# Side-chain substitutions in a minibinder against a streptococcal GNAT acetyltransferase

The target, a GNAT family acetyltransferase from Streptococcus: MTRNSIRNWVASYTNPNYYKWAICLKEDPEHVIGDISIVEMNESDSSCEIGYILGKNYWGRGMMTEALKAVLDFCFTQVGFQKARARYASLNPASGRVMEKAGMSYLKTITNGVERKDYVADLIYYQISREDR

The starting binder, 84 residues long: DRPRLRAIIARAAAEVLAAEGLDGRYRVKLIIFRGDPDGAIFFSVHLIDRARGNPFLVPGRAPSVDALYDQVERDLREFLRAQR

Modelled complex:
């Protein structure tokens, strides 16, 4: 398990080889309030994709930005990825601000990339290269 | 250059697994690596247990391309001994 610089917000994860971290408050360590993980890894260009969710009641406190920065550091210094991507559905624009604050830049939008029974949304991608840090 | 480095890492991993009689148990799922400016190669070999589906990460750092094969072999053998 790689050392994690996320303080009172991150606890251990169920399988370290999948790079998944639960986010918990220090005072309530059994209550998971969100998670962050590496959801895809691409060998051909040594890139990865990061996914995250944080409970609505915990937004706006910088928790996910701090967690994302820590995972990006882990990706580049511990695993050896050259690039990391993240994406969000256009219905959740706050995620874009998190990615920008973590140093990621807009990459692309896939129009109607999310199709569900009762809604359609765009998928918006952000990226950061090891060199950009 | 990347295909050559990947081939060295993949070959070292495959040969260790075969030599340990574990190529029926573990499969190399993917290899992540990068070259650093000082000539060192940082790598991680991602294994999967064929029976259980459990993934494992075997990271390492070779000081040069010339040392890459031996470094992968050492790190992988150390991991495999820890699995008994």
């Amino acid at each position: 398990m790689t050392r994690n610089s996320i303080r009172n917000w991150v606890a251990s994860y169920t399988n370290p080889n999948y790079y998944k971290w639960a986010i918990c408050l220090k005072e309530d360590p059994e209550h998971v309030i969100g998670d962050i993980s590496i959801v895809e890894m691409n060998e051909s260009d040594s890139s990865c994709e990061i996914g995250y969710i944080l409970g609505k009641n915990y937004w706006g406190r910088g928790m996910m930005t701090e967690a994302l920065k820590a995972v990006l550091d882990f990706c580049f210094t511990q695993v050896g990825f050259q690039k990391a991507r993240a994406r969000y559905a256009s219905l959740n624009p706050a995620s874009g601000r998190v990615m920008e604050k973590a140093g990621m830049s807009y990459l692309k939008t896939i129009t109607n990339g999310v199709e569900r029974k009762d809604y359609v949304a765009d998928l918006i991608y952000y990226q950061i290269s090891r060199e950009d840090r | 250059d990347r295909p050559r480095l990947r081939a060295i890492i993949a070959r070292a991993a495959a040969e260790v697994l075969a030599a340990e009689g574990l190529d029926g148990r573990y499969r190399v799922k993917l290899i992540i690596f990068r070259g650093d400016p000082d000539g060192a190669i940082f790598f991680s070999v991602h294994l999967i247990d064929r029976a259980r589906g459990n993934p494992f990460l075997v990271p390492g750092r070779a000081p040069s391309v010339d040392a890459l094969y031996d470094q992968v072999e050492r790190d992988l053998r150390e991991f495999l001994r820890a699995q008994r």

The binder meets the target with three strands and a helix. Its first two strands cover the target's Ser46 and the stretch from Phe76 to Gln82, with target Arg130 at the edge. Its third strand reaches target Asn17 to Tyr19, while its first helix faces target Glu43.

Every structure and binding effect here is computed, and none is measured. Each mutant is built on and compared with the best design so far, called the template.

## 1. L30F and R34E

In terms of predicted binding, L30F with R34E is a step backward from the template. Binder Leu30 rests against target Met41 and Glu43, and binder Arg34 hydrogen-bonds to the target's Phe76 backbone. Glutamate would remove the like-charge pairing with target Arg130, but cannot donate that bond. The mutant has no reliable pose, and either substitution could be responsible.

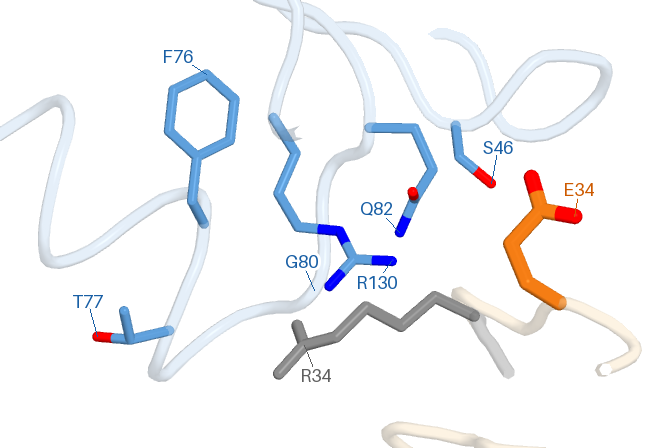
R34E near target Phe76, Gln82 and Arg130, with the old side chain gray, the new one orange and target residues blue. Only one of the repeated predictions is pictured each time, with dashes for its possible hydrogen bonds; the text follows the consensus of the predictions, so the two can differ.

## 2. R34M, G35A and F42L

As for R34M, G35A and F42L, the binder ends up with worse predicted binding. Methionine lacks Arg34's hydrogen-bond donors, alanine restricts a flexible glycine position, and leucine shrinks the side chain covering target Gln78 to Gly80. With no dependable pose, these effects cannot be separated.

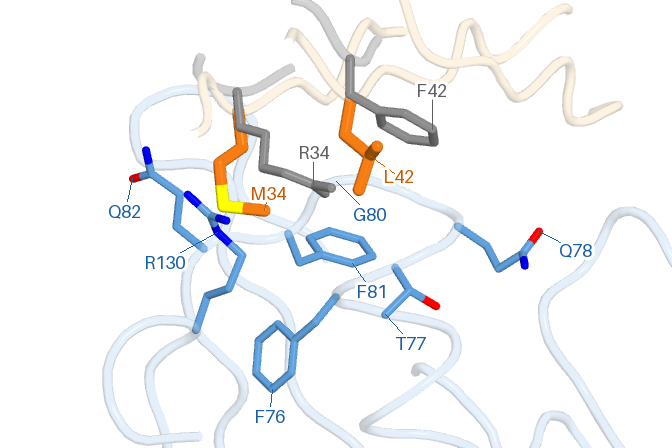
R34M and F42L near target Phe76, Gln78, Gly80 and Arg130.

## 3. F42A

After F42A, the binder is predicted to bind more tightly. The phenyl ring lies across target Gln78, Val79 and Gly80, whereas alanine only grazes Gly80. Meanwhile, binder Arg34 gains a hydrogen bond to the target's Phe81 backbone, and binder His46 gains one to target Tyr19. Perhaps the rigid ring keeps its neighbors from settling. This mutant becomes the template.

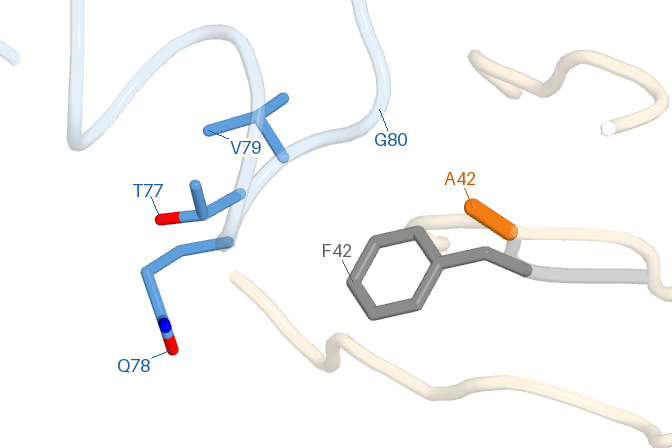
F42A beside target Thr77 to Gly80.

## 4. I32F and F33S

For predicted binding, I32F with F33S is a large step backward. Binder Ile32 nestles among target Ser46, Val79, Gly80 and Phe81, while binder Phe33 makes a backbone hydrogen bond to Ser46. No trustworthy pose emerges. A ring may crowd the first position, and serine may support the strand poorly at the second.

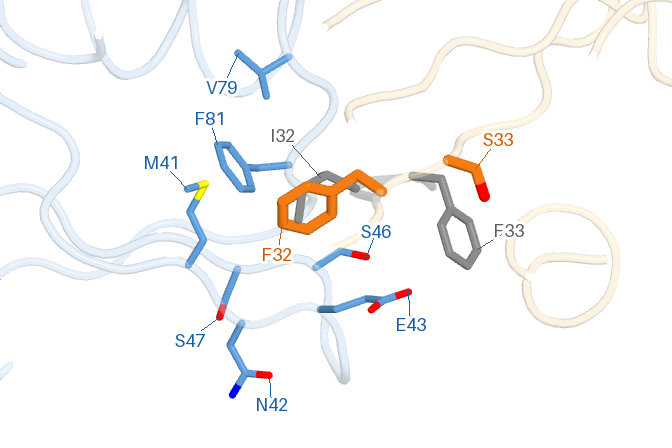
I32F and F33S near target Ser46, Val79 and Phe81.

## 5. F33T

With F33T, the binder is expected to bind much worse and has no reliable pose. Threonine suits strands and retains the backbone that bonds to target Ser46, so the contacts do not explain the loss. The ring may support the binder's own fold.

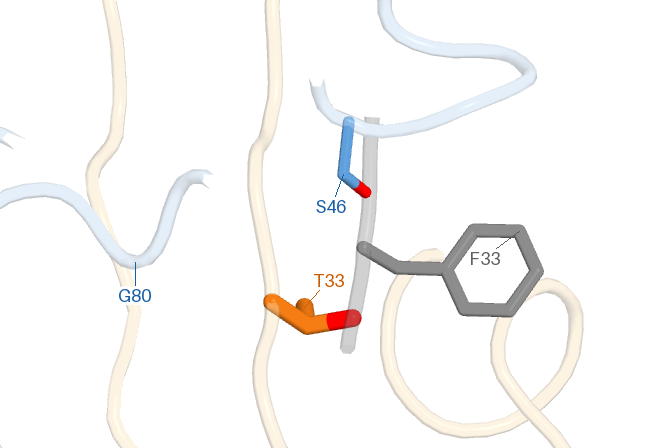
F33T near target Ser46 and Gly80.

## 6. S44P

After S44P, the binder is predicted to bind far more loosely. Binder Ser44 sits against target Val79 and hydrogen-bonds to its backbone. Proline has neither a hydroxyl nor a backbone NH and distorts strands, which plausibly explains why no convincing pose remains.

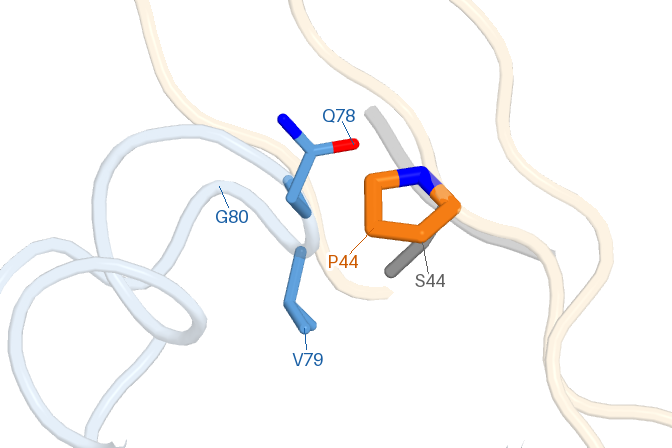
S44P, laid onto the template's pose, beside target Gln78 to Gly80.

## 7. I32F, N54I and P59Q

Together, I32F, N54I and P59Q are a major setback for predicted binding, leaving the pose uncertain. Binder Asn54 has no steady target contact, and binder Pro59 only brushes target Gln78. That makes crowding at the well-surrounded position 32 the natural suspect, though it is not isolated.

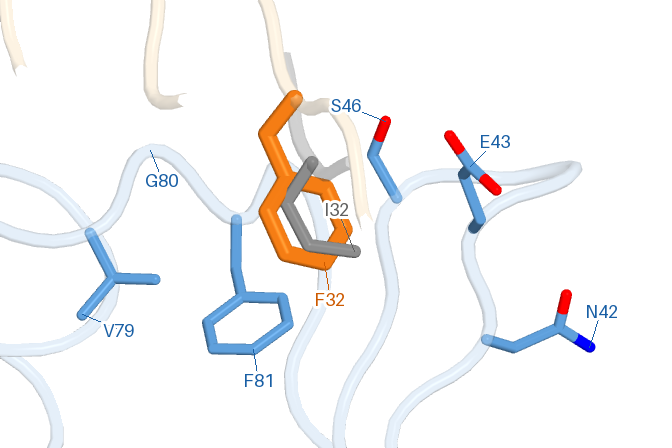
I32F near target Ser46, Val79, Gly80 and Phe81.

## 8. F56V

As for F56V, the binder ends up binding worse in the prediction, with no dependable pose. Binder Phe56 only skims target Asn17 in this template, so lost contact explains little.

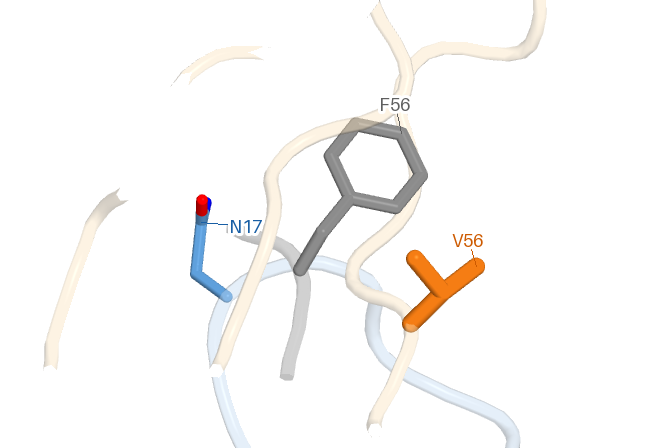
F56V beside target Asn17.

## 9. R34Y

After R34Y, the binder is expected to bind much more weakly, and its placement is uncertain. Binder Arg34 hydrogen-bonds to the backbones of target Phe76 and Phe81, and a rigid tyrosine probably cannot reproduce that arrangement. Those bonds seem to outweigh any repulsion from target Arg130.

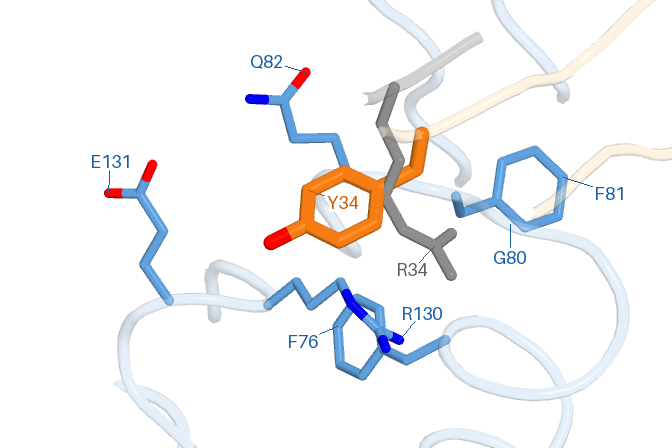
R34Y near target Phe76, Phe81 and Arg130.

## 10. L30F and I32K

In predicted binding, L30F with I32K falls far behind the template. Phenylalanine adds bulk beside target Met41, and lysine brings a charge toward the nonpolar target Val79 and Phe81. Either could be costly, and there is no reliable pose to distinguish them.

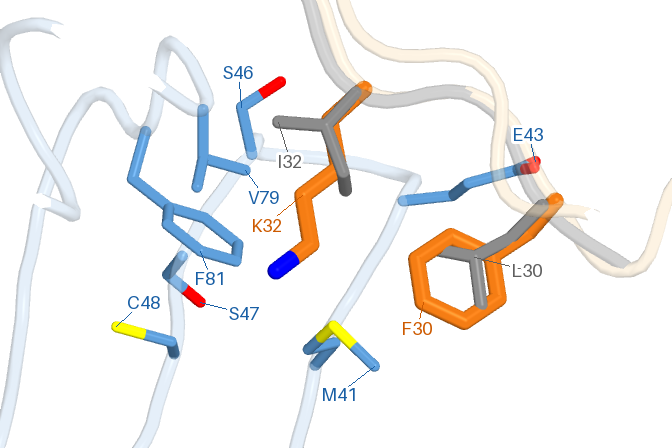
L30F and I32K, laid onto the template's pose, near target Met41, Val79 and Phe81.

## 11. I32S, L57G and P59V

With I32S, L57G and P59V, modelled binding ends up much worse, without a credible pose. The first two strip away hydrophobic side chains, including binder Leu57, which here leans on target Phe74 and Val79. That probably matters more than the marginal contact at position 59.

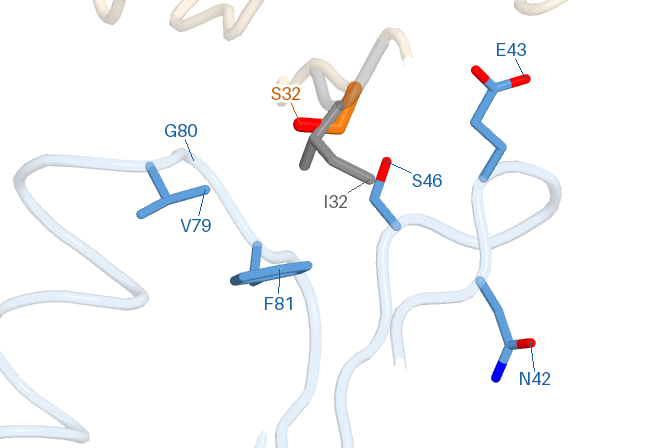
I32S, laid onto the template's pose, near target Ser46, Val79 and Phe81.

## 12. A18P, G21R and R34P

After A18P, G21R and R34P, the binder is predicted to bind far more loosely. Binder Ala18 and Gly21 have no steady target contact, but prolines in a helix and a strand threaten the fold. Arg34's hydrogen-bonding side chain goes too, and no firm pose is found.

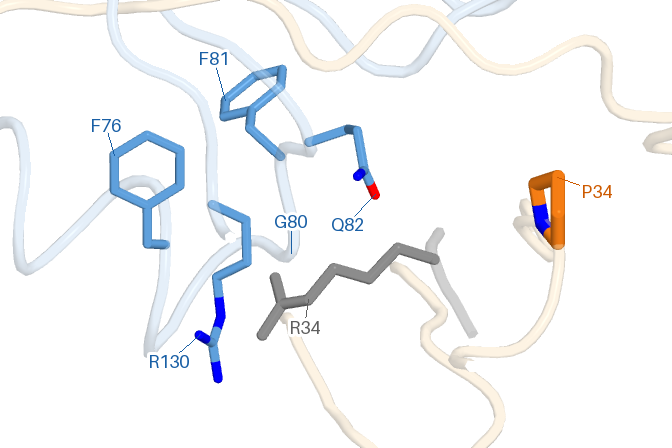
R34P, laid onto the template's pose, near target Phe76, Phe81 and Arg130.

## 13. F43L, H46F and F56Q

In terms of predicted binding, F43L, H46F and F56Q together improve on the template. Binder Phe46 gives up histidine's hydrogen bond to target Tyr19 but now contacts target Tyr19, Met41 and Val79, a largely nonpolar patch suited to a phenyl ring. Binder Leu43 only grazes Val79, and Gln56 has no steady partner.

Binder Ser44 also gains a backbone-to-backbone bond with Val79, while binder Leu57 loses contact with that residue. H46F is the likeliest contributor, but is not tested alone. All three substitutions carry forward.

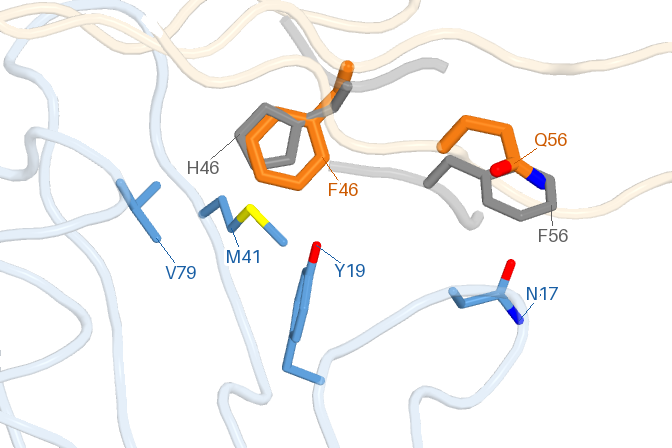
H46F and F56Q near target Asn17, Tyr19, Met41 and Val79.

## 14. K29V and F33P

As for K29V with F33P, predicted binding ends up much worse, and the pose is unresolved. Binder Lys29 makes only glancing contact with target Asn17. Proline at 33 removes the ring and may also distort the backbone that bonds to target Ser46.

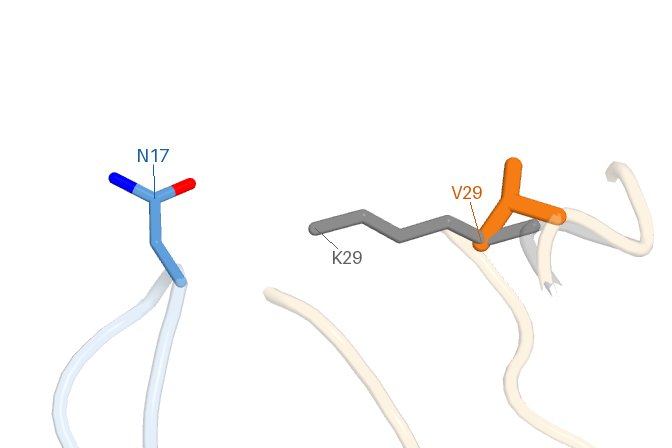
K29V, laid onto the template's pose, beside target Asn17.

## 15. G35Q and P59T

After G35Q and P59T, the binder is expected to bind much more loosely, with no reliable pose. Binder Gly35 and Pro59 only brush target Arg130 and Gln78, respectively, so contacts offer little explanation. Both may help set the binder's backbone shape.

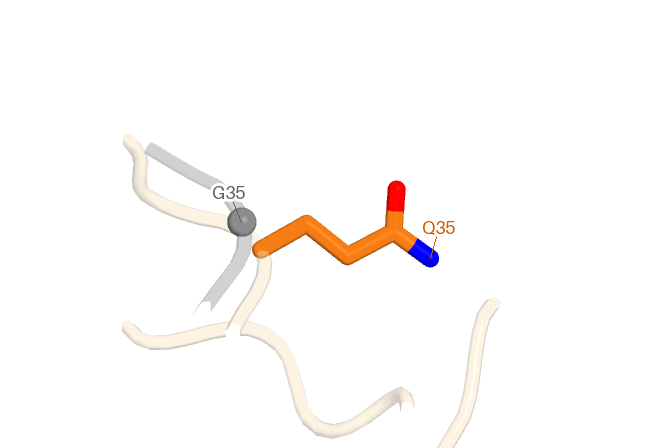
G35Q, with no target residue close enough to be drawn.

## 16. I31R, A42F and F46H

For predicted binding, I31R, A42F and F46H are a large step backward. Two of them undo substitutions from earlier gains, restoring the ring at 42 and making position 46 more polar. Arginine at 31 may also unsettle the backbone that bonds to target Glu43. Without a trustworthy pose, the blame cannot be divided.

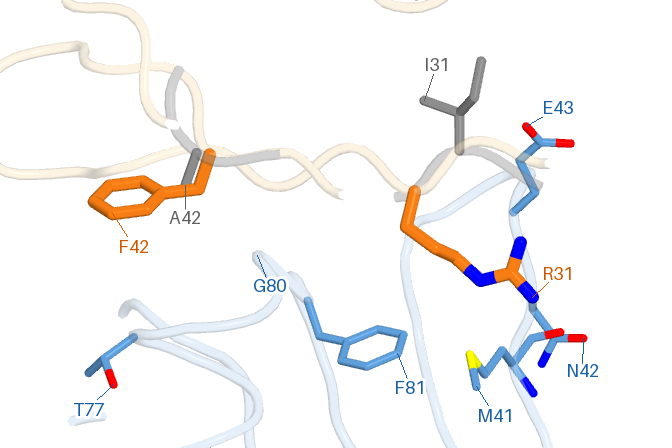
I31R and A42F, laid onto the template's pose, near target Glu43, Thr77 and Gly80.

## 17. A42L and P55L

With A42L and P55L, the binder is expected to bind better. Where alanine only grazes target Gly80, binder Leu42 covers target Thr77 to Gly80, perhaps fitting more easily than the original ring. Leucine here also appears in mutant 2, whose loss may therefore stem from its other substitutions. Binder Leu55 keeps proline's contact with target Pro16 and adds target Tyr18.

New hydrogen bonds join binder Lys29 to target Asn17, binder Gly53 to target Asn15, and binder Asn54 to target Val10. Binder Asp36 loses its salt bridge to target Arg130, Arg34 its contact with target Gly80, and Ser44 its backbone-to-backbone bond with target Val79. The pair shares the credit and enters the template.

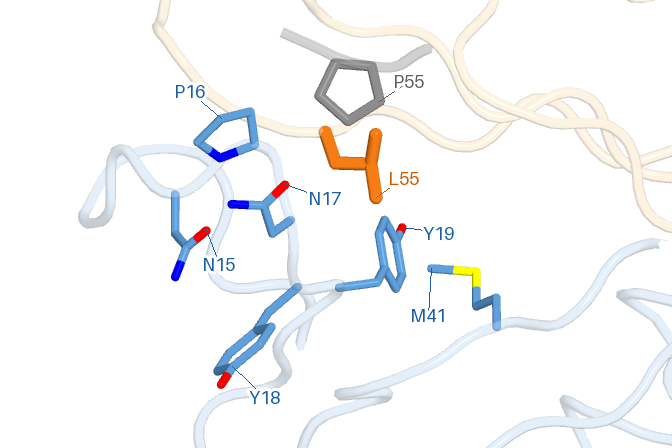
P55L near target Pro16 and Tyr18.

## 18. L43F

After L43F, the binder is predicted to bind about as well as before. Both side chains only skim target Gln78 and Val79, so the position appears to accept either. The template keeps leucine.

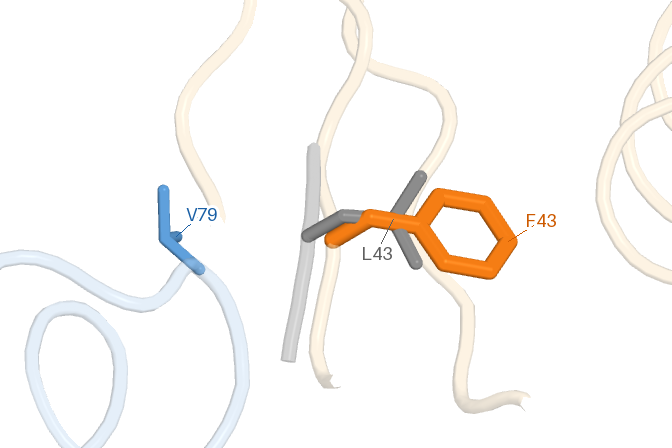
L43F beside target Val79.

## 19. I32V, R34H and L57F

In terms of predicted binding, I32V, R34H and L57F are a large step backward. Binder Val32 keeps isoleucine's partners except target Glu43. Binder His34 retains the bond to target Phe76 and adds one to target Arg130, while binder Phe57 still meets target Tyr19 and Phe74.

Binder residues 33, 35 and 36 gain polar contacts with target Gly80 or Arg130. Across the site, however, binder Ile48, Gly53 and Asn54 lose their contacts with target Pro16, Asn15 and Val10. The binder may be tilting toward one edge at the other's expense.

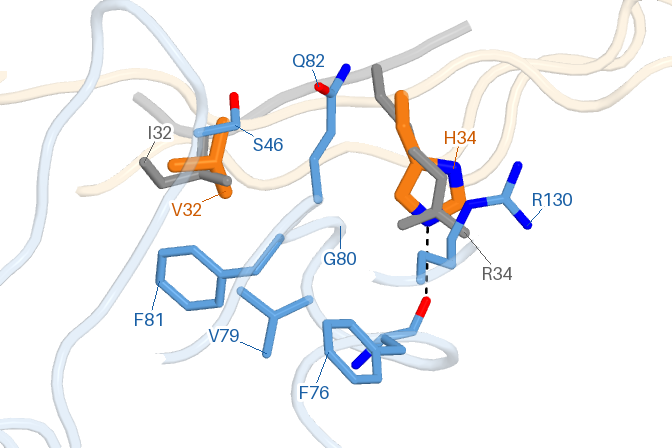
I32V and R34H near target Phe76, Val79, Phe81 and Arg130.

## What this target wants from a binder

The best design is mutant 17, carrying F42L, F43L, H46F, P55L and F56Q relative to the start. It is predicted to bind far better than the starting binder, and its modelled interface is confident.

Its sequence: DRPRLRAIIARAAAEVLAAEGLDGRYRVKLIIFRGDPDGAILLSVFLIDRARGNLQLVPGRAPSVDALYDQVERDLREFLRAQR

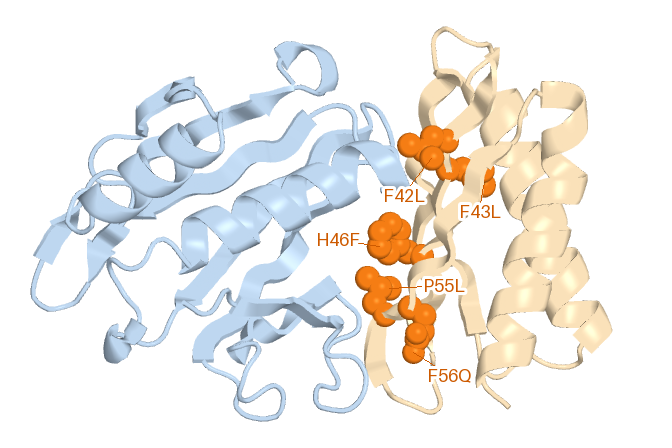
The final complex, with the target pale blue, the binder pale orange and side chains that differ from the start as orange spheres.

The predictions favor a hydrophobic center around target Val79: binder Ile32, Leu42 and Phe46, with Ser44 hydrogen-bonding to the target backbone. Binder Leu30 covers target Met41, and Leu57 meets target Tyr19 and Phe74. At the edges, they favor keeping binder Arg34 against the target's Phe76 backbone, and Leu55 with its hydrogen-bonding neighbors along the target loop from Val10 to Tyr18. Binder Arg2 and Arg6 engage target Glu43, though neither is varied.

The predictions disfavor phenylalanine at binder position 42, threonine at 33, tyrosine at 34, proline at 44 and valine at 56. Every mutant that replaces Ile32 also fares much worse, although always with other substitutions present. Extra bonds near target Arg130 appear to be a poor trade for contact with the loop around target Pro16.